Designing a minibinder for a MarR family regulator

The target is a DNA-binding MarR family transcriptional regulator from Dermacoccaceae.

Target sequence: MKSPRVGMWRTYFESSVLLQTALDEHFRAESDLTLFEYNLLLLLDEAPDHRLRMGDLARAMVFSSSRLSYQIGVLERRGWVCRERDAGDARVIHACLTEAGKRVYDLSGRAHLMAVRELFLDDLSADEVAVLDAVFTRLKTKLREPAVLGPE

Starting binder sequence: MSRRYRRFVRRFERLVPIAEEIAAASGDPEARRALEDAREIREEIHGPGGLSLEEVEDHVWSLVDELQMLARETYPEAEGERKFLELQAILR

Computed backbone of the complex, before any changes:
Amino acid sequence: MKSPRVGMWRTYFESSVLLQTALDEHFRAESDLTLFEYNLLLLLDEAPDHRLRMGDLARAMVFSSSRLSYQIGVLERRGWVCRERDAGDARVIHACLTEAGKRVYDLSGRAHLMAVRELFLDDLSADEVAVLDAVFTRLKTKLREPAVLGPE
Amino acid sequence: MSRRYRRFVRRFERLVPIAEEIAAASGDPEARRALEDAREIREEIHGPGGLSLEEVEDHVWSLVDELQMLARETYPEAEGERKFLELQAILR
Repeated sequence: MKSPRVGMWRTYFESSVLLQTALDEHFRAESDLTLFEYNLLLLLDEAPDHRLRMGDLARAMVFSSSRLSYQIGVLERRGWVCRERDAGDARVIHACLTEAGKRVYDLSGRAHLMAVRELFLDDLSADEVAVLDAVFTRLKTKLREPAVLGPE
Repeated sequence: MSRRYRRFVRRFERLVPIAEEIAAASGDPEARRALEDAREIREEIHGPGGLSLEEVEDHVWSLVDELQMLARETYPEAEGERKFLELQAILR
């Protein structure tokens, strides 16, 4: 016999996977980025001067960071990101968003938001948004704490 | 000293021998520079005051990035890819 809480967990898990799959398909149809690449550009766009140290990127990512250097290389070859040495310690590398990367990010962001609204947000009441925000903010905070077993 | 800190120090220590291998195989002066930087940082980690967790993390990520680029320039494609994956595995 499974409890209502276990039932809710399964419904959440299955719906979250289905949603991510649908968003991936929609996003690829509308942009030239993967979700991983989009997340990297988003972090750089939000950063002061559109640049972050590689360690800062790794700490901020919601996807596994073990492939960070590879993905930065892919974006650099496309002209969307560049690498620069830190002004204070040349042994530290920053990733920086280029003007071309900013344009790609802005276009992809519009397509992404439209898909998220159509597939998920437009169906929610104000009360549902408030509850989900509280629940997921608490979960995200917990999961971003340094984990002894995580790859972070 | 936290468990995460010790993990990142161990990751950095694993990178130093790989930097030595690449510098021995490469004619690119940047490979020698990366090795010299790695040795200097290792001394800072173990020296007076040490480095913070954030600083060690930044150095690990920056050094992996440099060594992966150098490996692809230094070795034939298949061997370069194996070295690249070796470096990536250190981050797990």

Every structure and outcome here reflects a computed prediction of the interface, not a laboratory measurement.

1. What happens when the starting binder changes aspartate 37 to glutamate and leucine 91 to phenylalanine? The pair is predicted to be severely damaging, so the starting binder remains the current lead. Originally, Asp37 rests against the target's Arg91, and the binder's Leu91 grazes the target's Ser66. With both side chains enlarged, the binder cannot be placed reliably, which leaves the cause unclear.

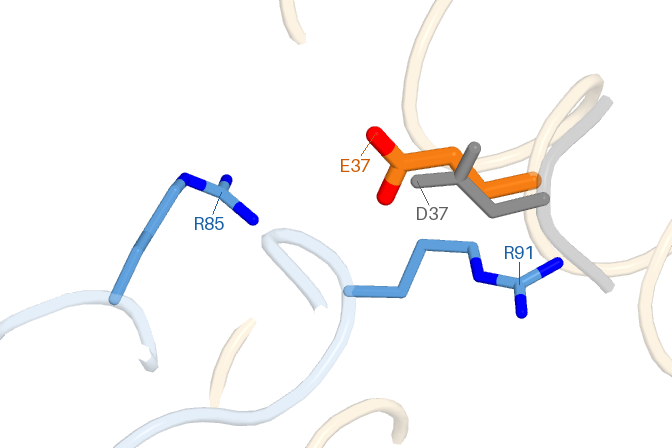
Aspartate 37 to glutamate, with the old side chain in gray, the new one in orange, and the target's Arg85 and Arg91 in blue. In every panel, a dashed line is a polar contact in that particular model; only those that persist from model to model count as bonds in the text.

2. How does a design fare with glutamate 44 to aspartate and methionine 69 to leucine? These edits are predicted to be damaging and are dropped. Asp44 preserves the salt bridge to the target's Arg91, but Leu69 loses methionine's packing against the target's Arg83. The shorter, branched leucine may lack the necessary reach, although neither edit is tested alone.

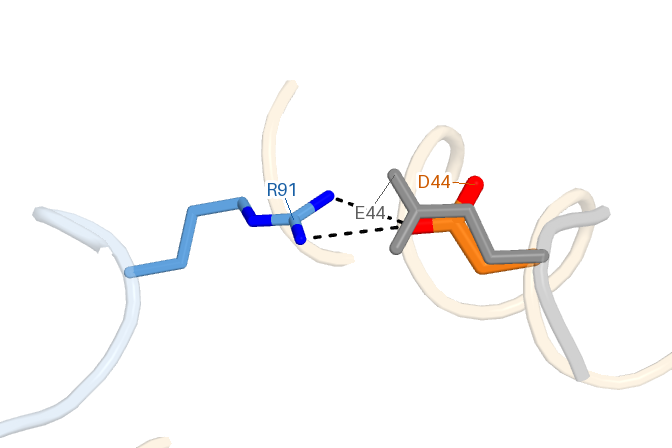
Glutamate 44 to aspartate, beside the target's Arg91.

3. What follows from changing glutamate 54 to arginine and arginine 92 to alanine? The combination is predicted to be advantageous, and this design becomes the current lead. Glu54 pairs with the target's Arg53 and Arg59 but sits near its negatively charged Asp56. Arg54 makes the opposite trade, pairing with Asp56 while lying against the like-charged Arg59. Ala92 gives up only a faint contact with the target's Ser66. Relieving repulsion at Asp56 may help, but either edit could contribute.

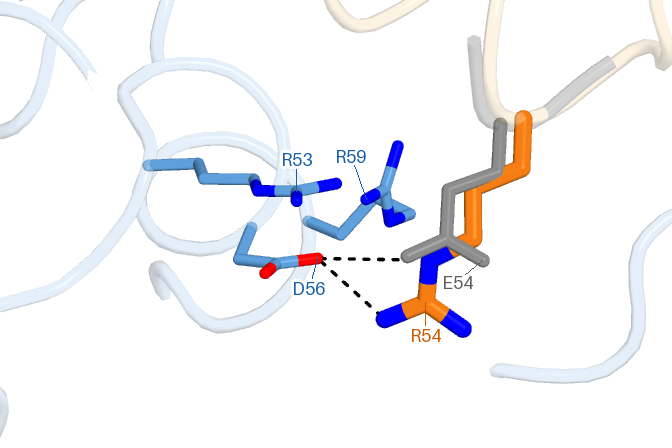
Glutamate 54 to arginine, with the target's Arg53, Asp56 and Arg59.

4. What is the effect of methionine 69 to glutamine with arginine 72 to tyrosine? They are predicted to be tolerated, with no clear gain, so the current lead stands. Gln69 still lies against the target's Arg83 and adds a hydrogen bond to it, suggesting that a long polar side chain can stand in for methionine. Tyr72 makes no lasting contact, but Arg72 only brushes the target's Tyr70 at this stage.

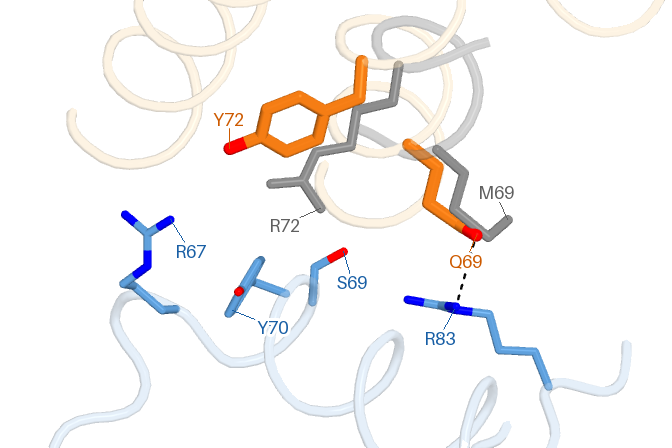
Methionine 69 to glutamine and arginine 72 to tyrosine, with the target's Arg67, Ser69, Tyr70 and Arg83.

5. How does the binder respond to arginine 11 to glutamine and aspartate 65 to serine? Together they are predicted to be advantageous, and both enter the current lead. Position 11 has no consistent target contact before or after. Asp65 touches the target's Met54 and Ser69 and forms a salt bridge with its Arg83, whereas serine hydrogen-bonds to Arg83 and packs against the target's Ile93. The binder shifts, bringing its Trp61 onto the target's Ser69 and losing some contacts with the target's Arg91 and Tyr70. The smaller serine may permit this new seating.

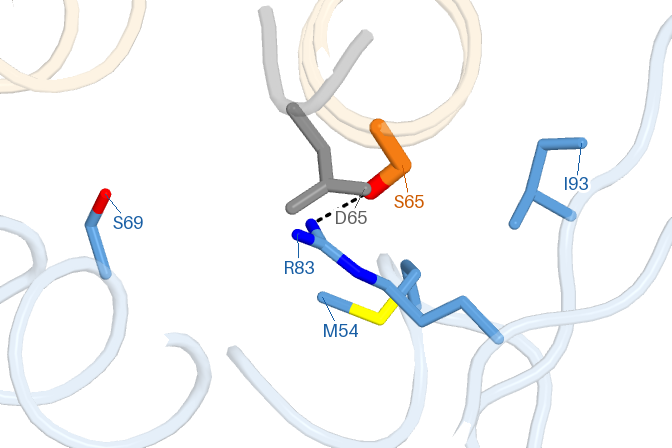
Aspartate 65 to serine, with the target's Met54, Ser69, Arg83 and Ile93.

6. What comes of glutamate 30 to aspartate and leucine 91 to isoleucine? This pair is predicted to be tolerated, making little difference, and is not kept. Asp30 retains the packing and salt bridge with the target's Arg85, so either acid appears to serve. Ile91 settles against the target's Ser69, replacing several glancing contacts.

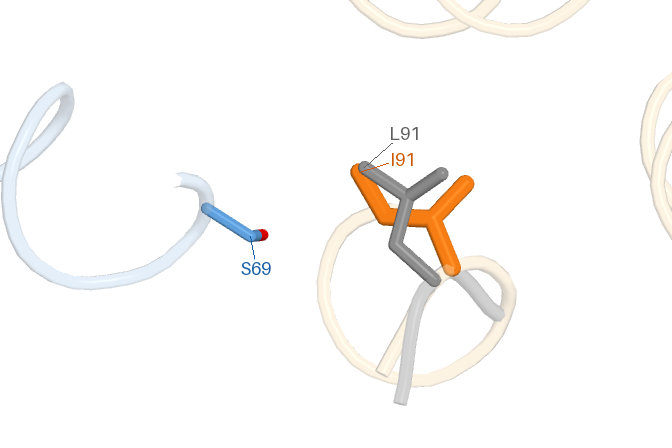
Leucine 91 to isoleucine, beside the target's Ser69.

7. What if the edits are arginine 33 to histidine and serine 65 to asparagine? The result is predicted to be highly damaging, and the design is set aside. In the current lead, Arg33 touches the target's Ala90, and the binder's Ser65 fits against the target's Arg83 and Ile93. Asparagine might crowd that spot, but the edited complex is too uncertain to show which edit matters.

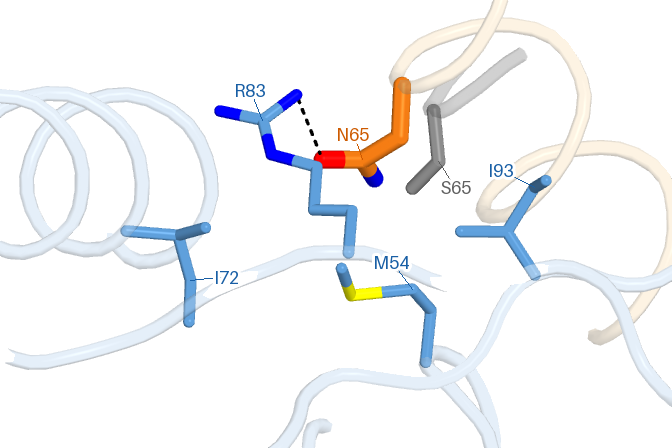
Serine 65 to asparagine, with the target's Met54, Ile72, Arg83 and Ile93.

8. How do glutamate 30 to tyrosine and serine 62 to lysine affect the design? They are predicted to be severely damaging, and neither is retained. Beforehand, Glu30 pairs with the target's Arg85, and Ser62 hydrogen-bonds to the backbone of the target's Ile93. Afterwards, no dependable arrangement emerges. Removing an acid and adding a long positive side chain could both be costly on this arginine-rich surface.

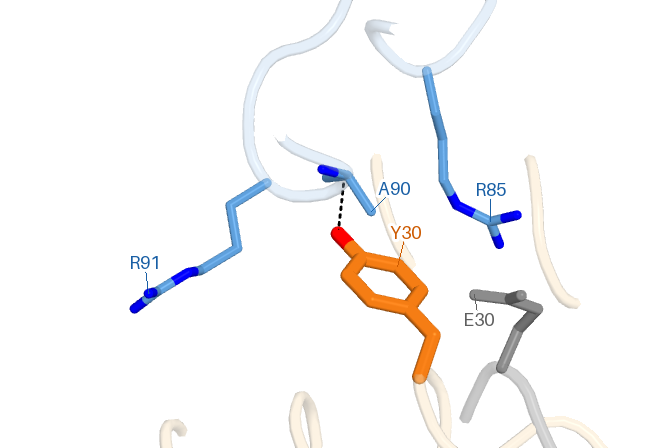
Glutamate 30 to tyrosine, with the target's Arg85, Ala90 and Arg91.

9. What results from glutamate 30 to serine and isoleucine 41 to glutamate? The edits are predicted to be strongly damaging and are discarded. Ser30 loses the salt bridge to the target's Arg85 and hardly reaches it. Glu41 swaps packing on the target's Arg91 for a salt bridge, and the binder's Asp37 and Glu40 also pair with that arginine, while Ser62 loses its bond to the target's backbone. Extra salt bridges apparently cannot offset these losses.

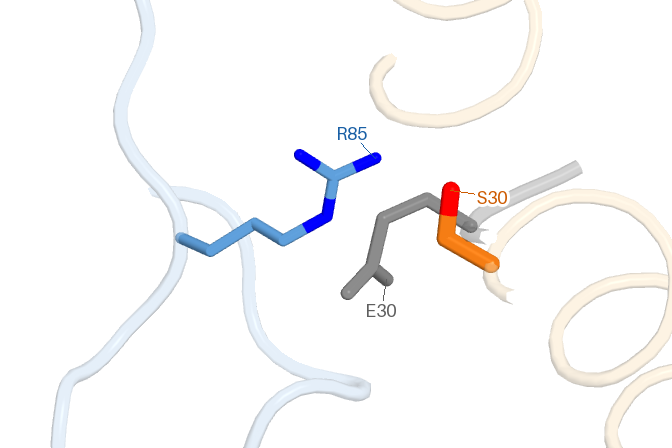
Glutamate 30 to serine, beside the target's Arg85.

10. Where do serine 62 to glutamine and leucine 91 to aspartate take the design? The combination is predicted to be severely damaging, leaving the current lead unchanged. Glutamine may be too long to reproduce serine's hydrogen bond to the backbone of the target's Ile93, while Asp91 puts a charge where leucine skims three target serines. With no trustworthy placement of the binder, both explanations remain tentative.

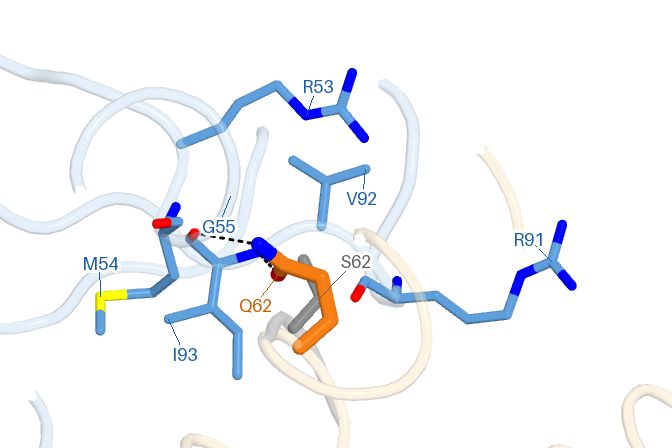
Serine 62 to glutamine, with the target's Arg53, Met54, Gly55, Arg91, Val92 and Ile93.

11. What happens with aspartate 37 to alanine and arginine 72 to phenylalanine? These changes are predicted to be highly damaging and go no further. Ala37 still touches the target's Arg91. Arg72, however, now forms a salt bridge with the target's Glu76 in the current lead, and Phe72 finds no stable partner. That bridge is absent when design 4 replaces Arg72, which may explain the different outcomes, though Ala37 could also contribute.

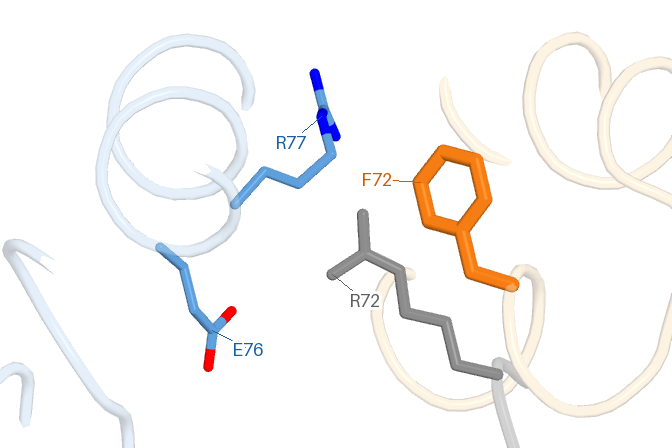
Arginine 72 to phenylalanine, with the target's Glu76 and Arg77.

12. How does a design with glutamate 30 to glutamine and methionine 69 to glutamine compare? The pair is predicted to be damaging and is not adopted. Neutral Gln30 loses the salt bridge and most contact with the target's Arg85. Gln69 hydrogen-bonds to the target's Arg83 but lacks methionine's packing on its Ile93. Design 4 tolerates Gln69, which points toward the lost charge, but the binder has shifted since then.

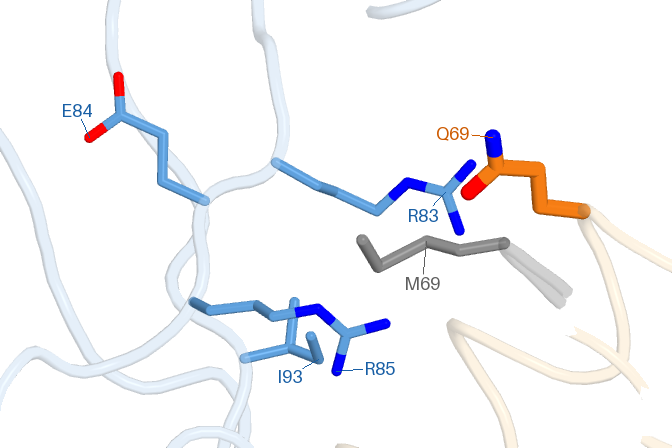
Methionine 69 to glutamine, with the target's Arg83, Glu84, Arg85 and Ile93.

13. What do arginine 54 to methionine and glutamate 66 to glutamine do? They are predicted to be damaging, so the current lead stays. Met54 keeps the packing against the target's Arg59. Gln66 trades a salt bridge with the target's Arg85 for a hydrogen bond to the backbone of its Arg91, and the binder's Glu30 stops packing against Arg85. A looser hold on that arginine is a plausible cause.

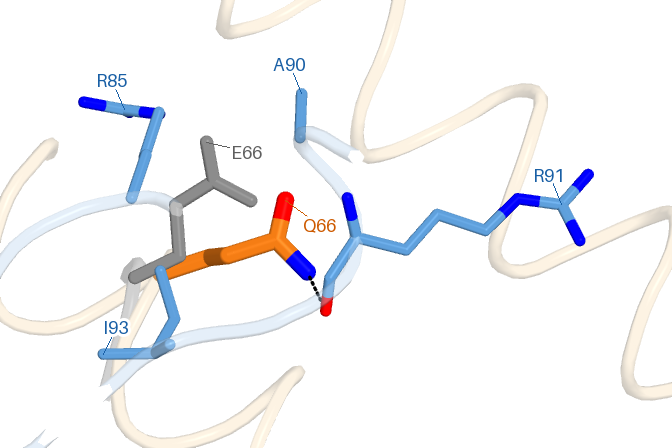
Glutamate 66 to glutamine, with the target's Arg85, Ala90, Arg91 and Ile93.

14. What is the outcome of glutamate 44 to arginine and leucine 53 to alanine? The edits are predicted to be tolerated, roughly matching the current lead without replacing it. Arg44 turns a salt bridge with the target's Arg91 into a meeting of like charges, which suggests that this bridge is dispensable. The binder's position 53 has no persistent target contact with either side chain.

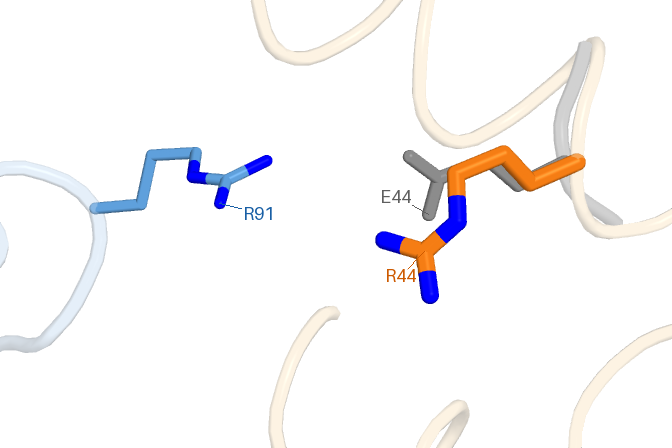
Glutamate 44 to arginine, beside the target's Arg91.

15. How does the binder fare with serine 62 to aspartate and glutamine 88 to alanine? This combination is predicted to be advantageous and becomes the current lead. Asp62 keeps the hydrogen bond to the backbone of the target's Ile93, adds a salt bridge to its Arg53, and packs against its Arg91 and Val92. Ala88 still touches the target's Ser69, while the binder's Leu85 takes over contact with the target's Tyr70. A short acid seems well matched to position 62, though alanine may share the credit.

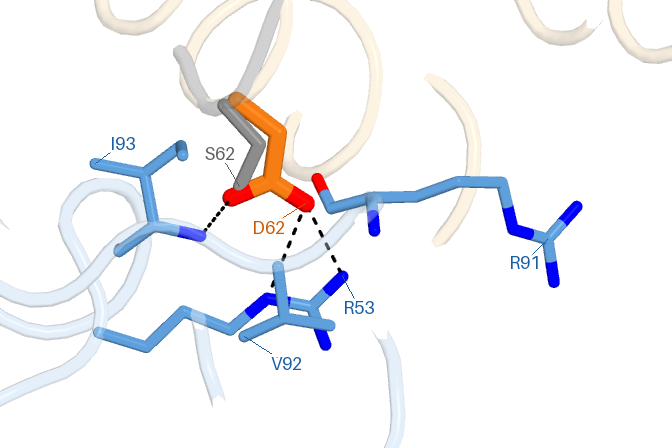
Serine 62 to aspartate, with the target's Arg53, Arg91, Val92 and Ile93.

16. What follows from aspartate 62 to phenylalanine and arginine 72 to tyrosine? The pair is predicted to be severely damaging and is rejected. Phe62 lies against the target's Arg85 and Arg91, giving up the bonds to its Arg53 and Ile93. Tyr72 hydrogen-bonds to the target's Arg77 instead of pairing with its Glu76. The binder moves and its Glu30 parts from Arg85, perhaps because the aromatic rings cannot maintain the earlier polar contacts.

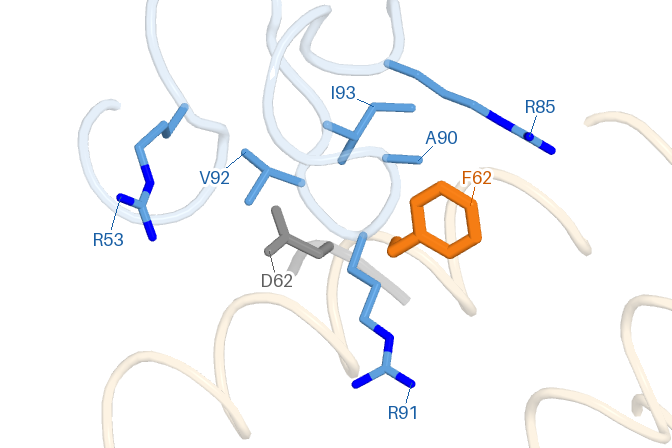
Aspartate 62 to phenylalanine, with the target's Arg53, Arg85, Ala90, Arg91, Val92 and Ile93.

Design 15 is the best overall, with a confidently modelled interface and a large predicted improvement over the start. It carries the edits from designs 3, 5 and 15, which give it Gln11, Arg54, Asp62, Ser65, Ala88 and Ala92.

Final binder sequence: MSRRYRRFVRQFERLVPIAEEIAAASGDPEARRALEDAREIREEIHGPGGLSLREVEDHVWDLVSELQMLARETYPEAEGERKFLELAAILA

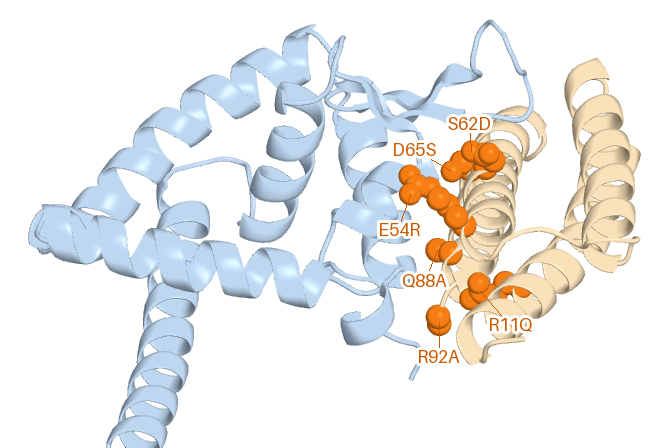
The final complex, with the target in pale blue, the binder in pale orange, and side chains that differ from the start as orange spheres.

The predictions favor a binder whose third helix carries the interface, presenting well-placed acids to the target's arginines. Glu57 and Asp58 meet the target's Arg59, Asp58 and Asp62 meet its Arg53, and Glu66 joins Glu30 from the second helix at its Arg85. Trp61, which is never edited, packs broadly across a patch that includes the target's Met54, Ala58 and Leu68. The favored design has a short hydrogen-bonding acid at 62, a small serine at 65 and a flexible methionine at 69, all facing the target's strands. Its arginines at 54 and 72 pair with the target's Asp56 and Glu76.

Because every edit comes in a pair, the cautions are inferences. The predictions disfavor long or bulky side chains at binder position 62, side chains larger than serine at 65, neutral replacements at 30 or 66, and aromatic residues at 72 once its salt bridge has formed. Both designs that alter Asp37 also fare poorly, and extra salt bridges to the target's Arg91 bring no evident reward.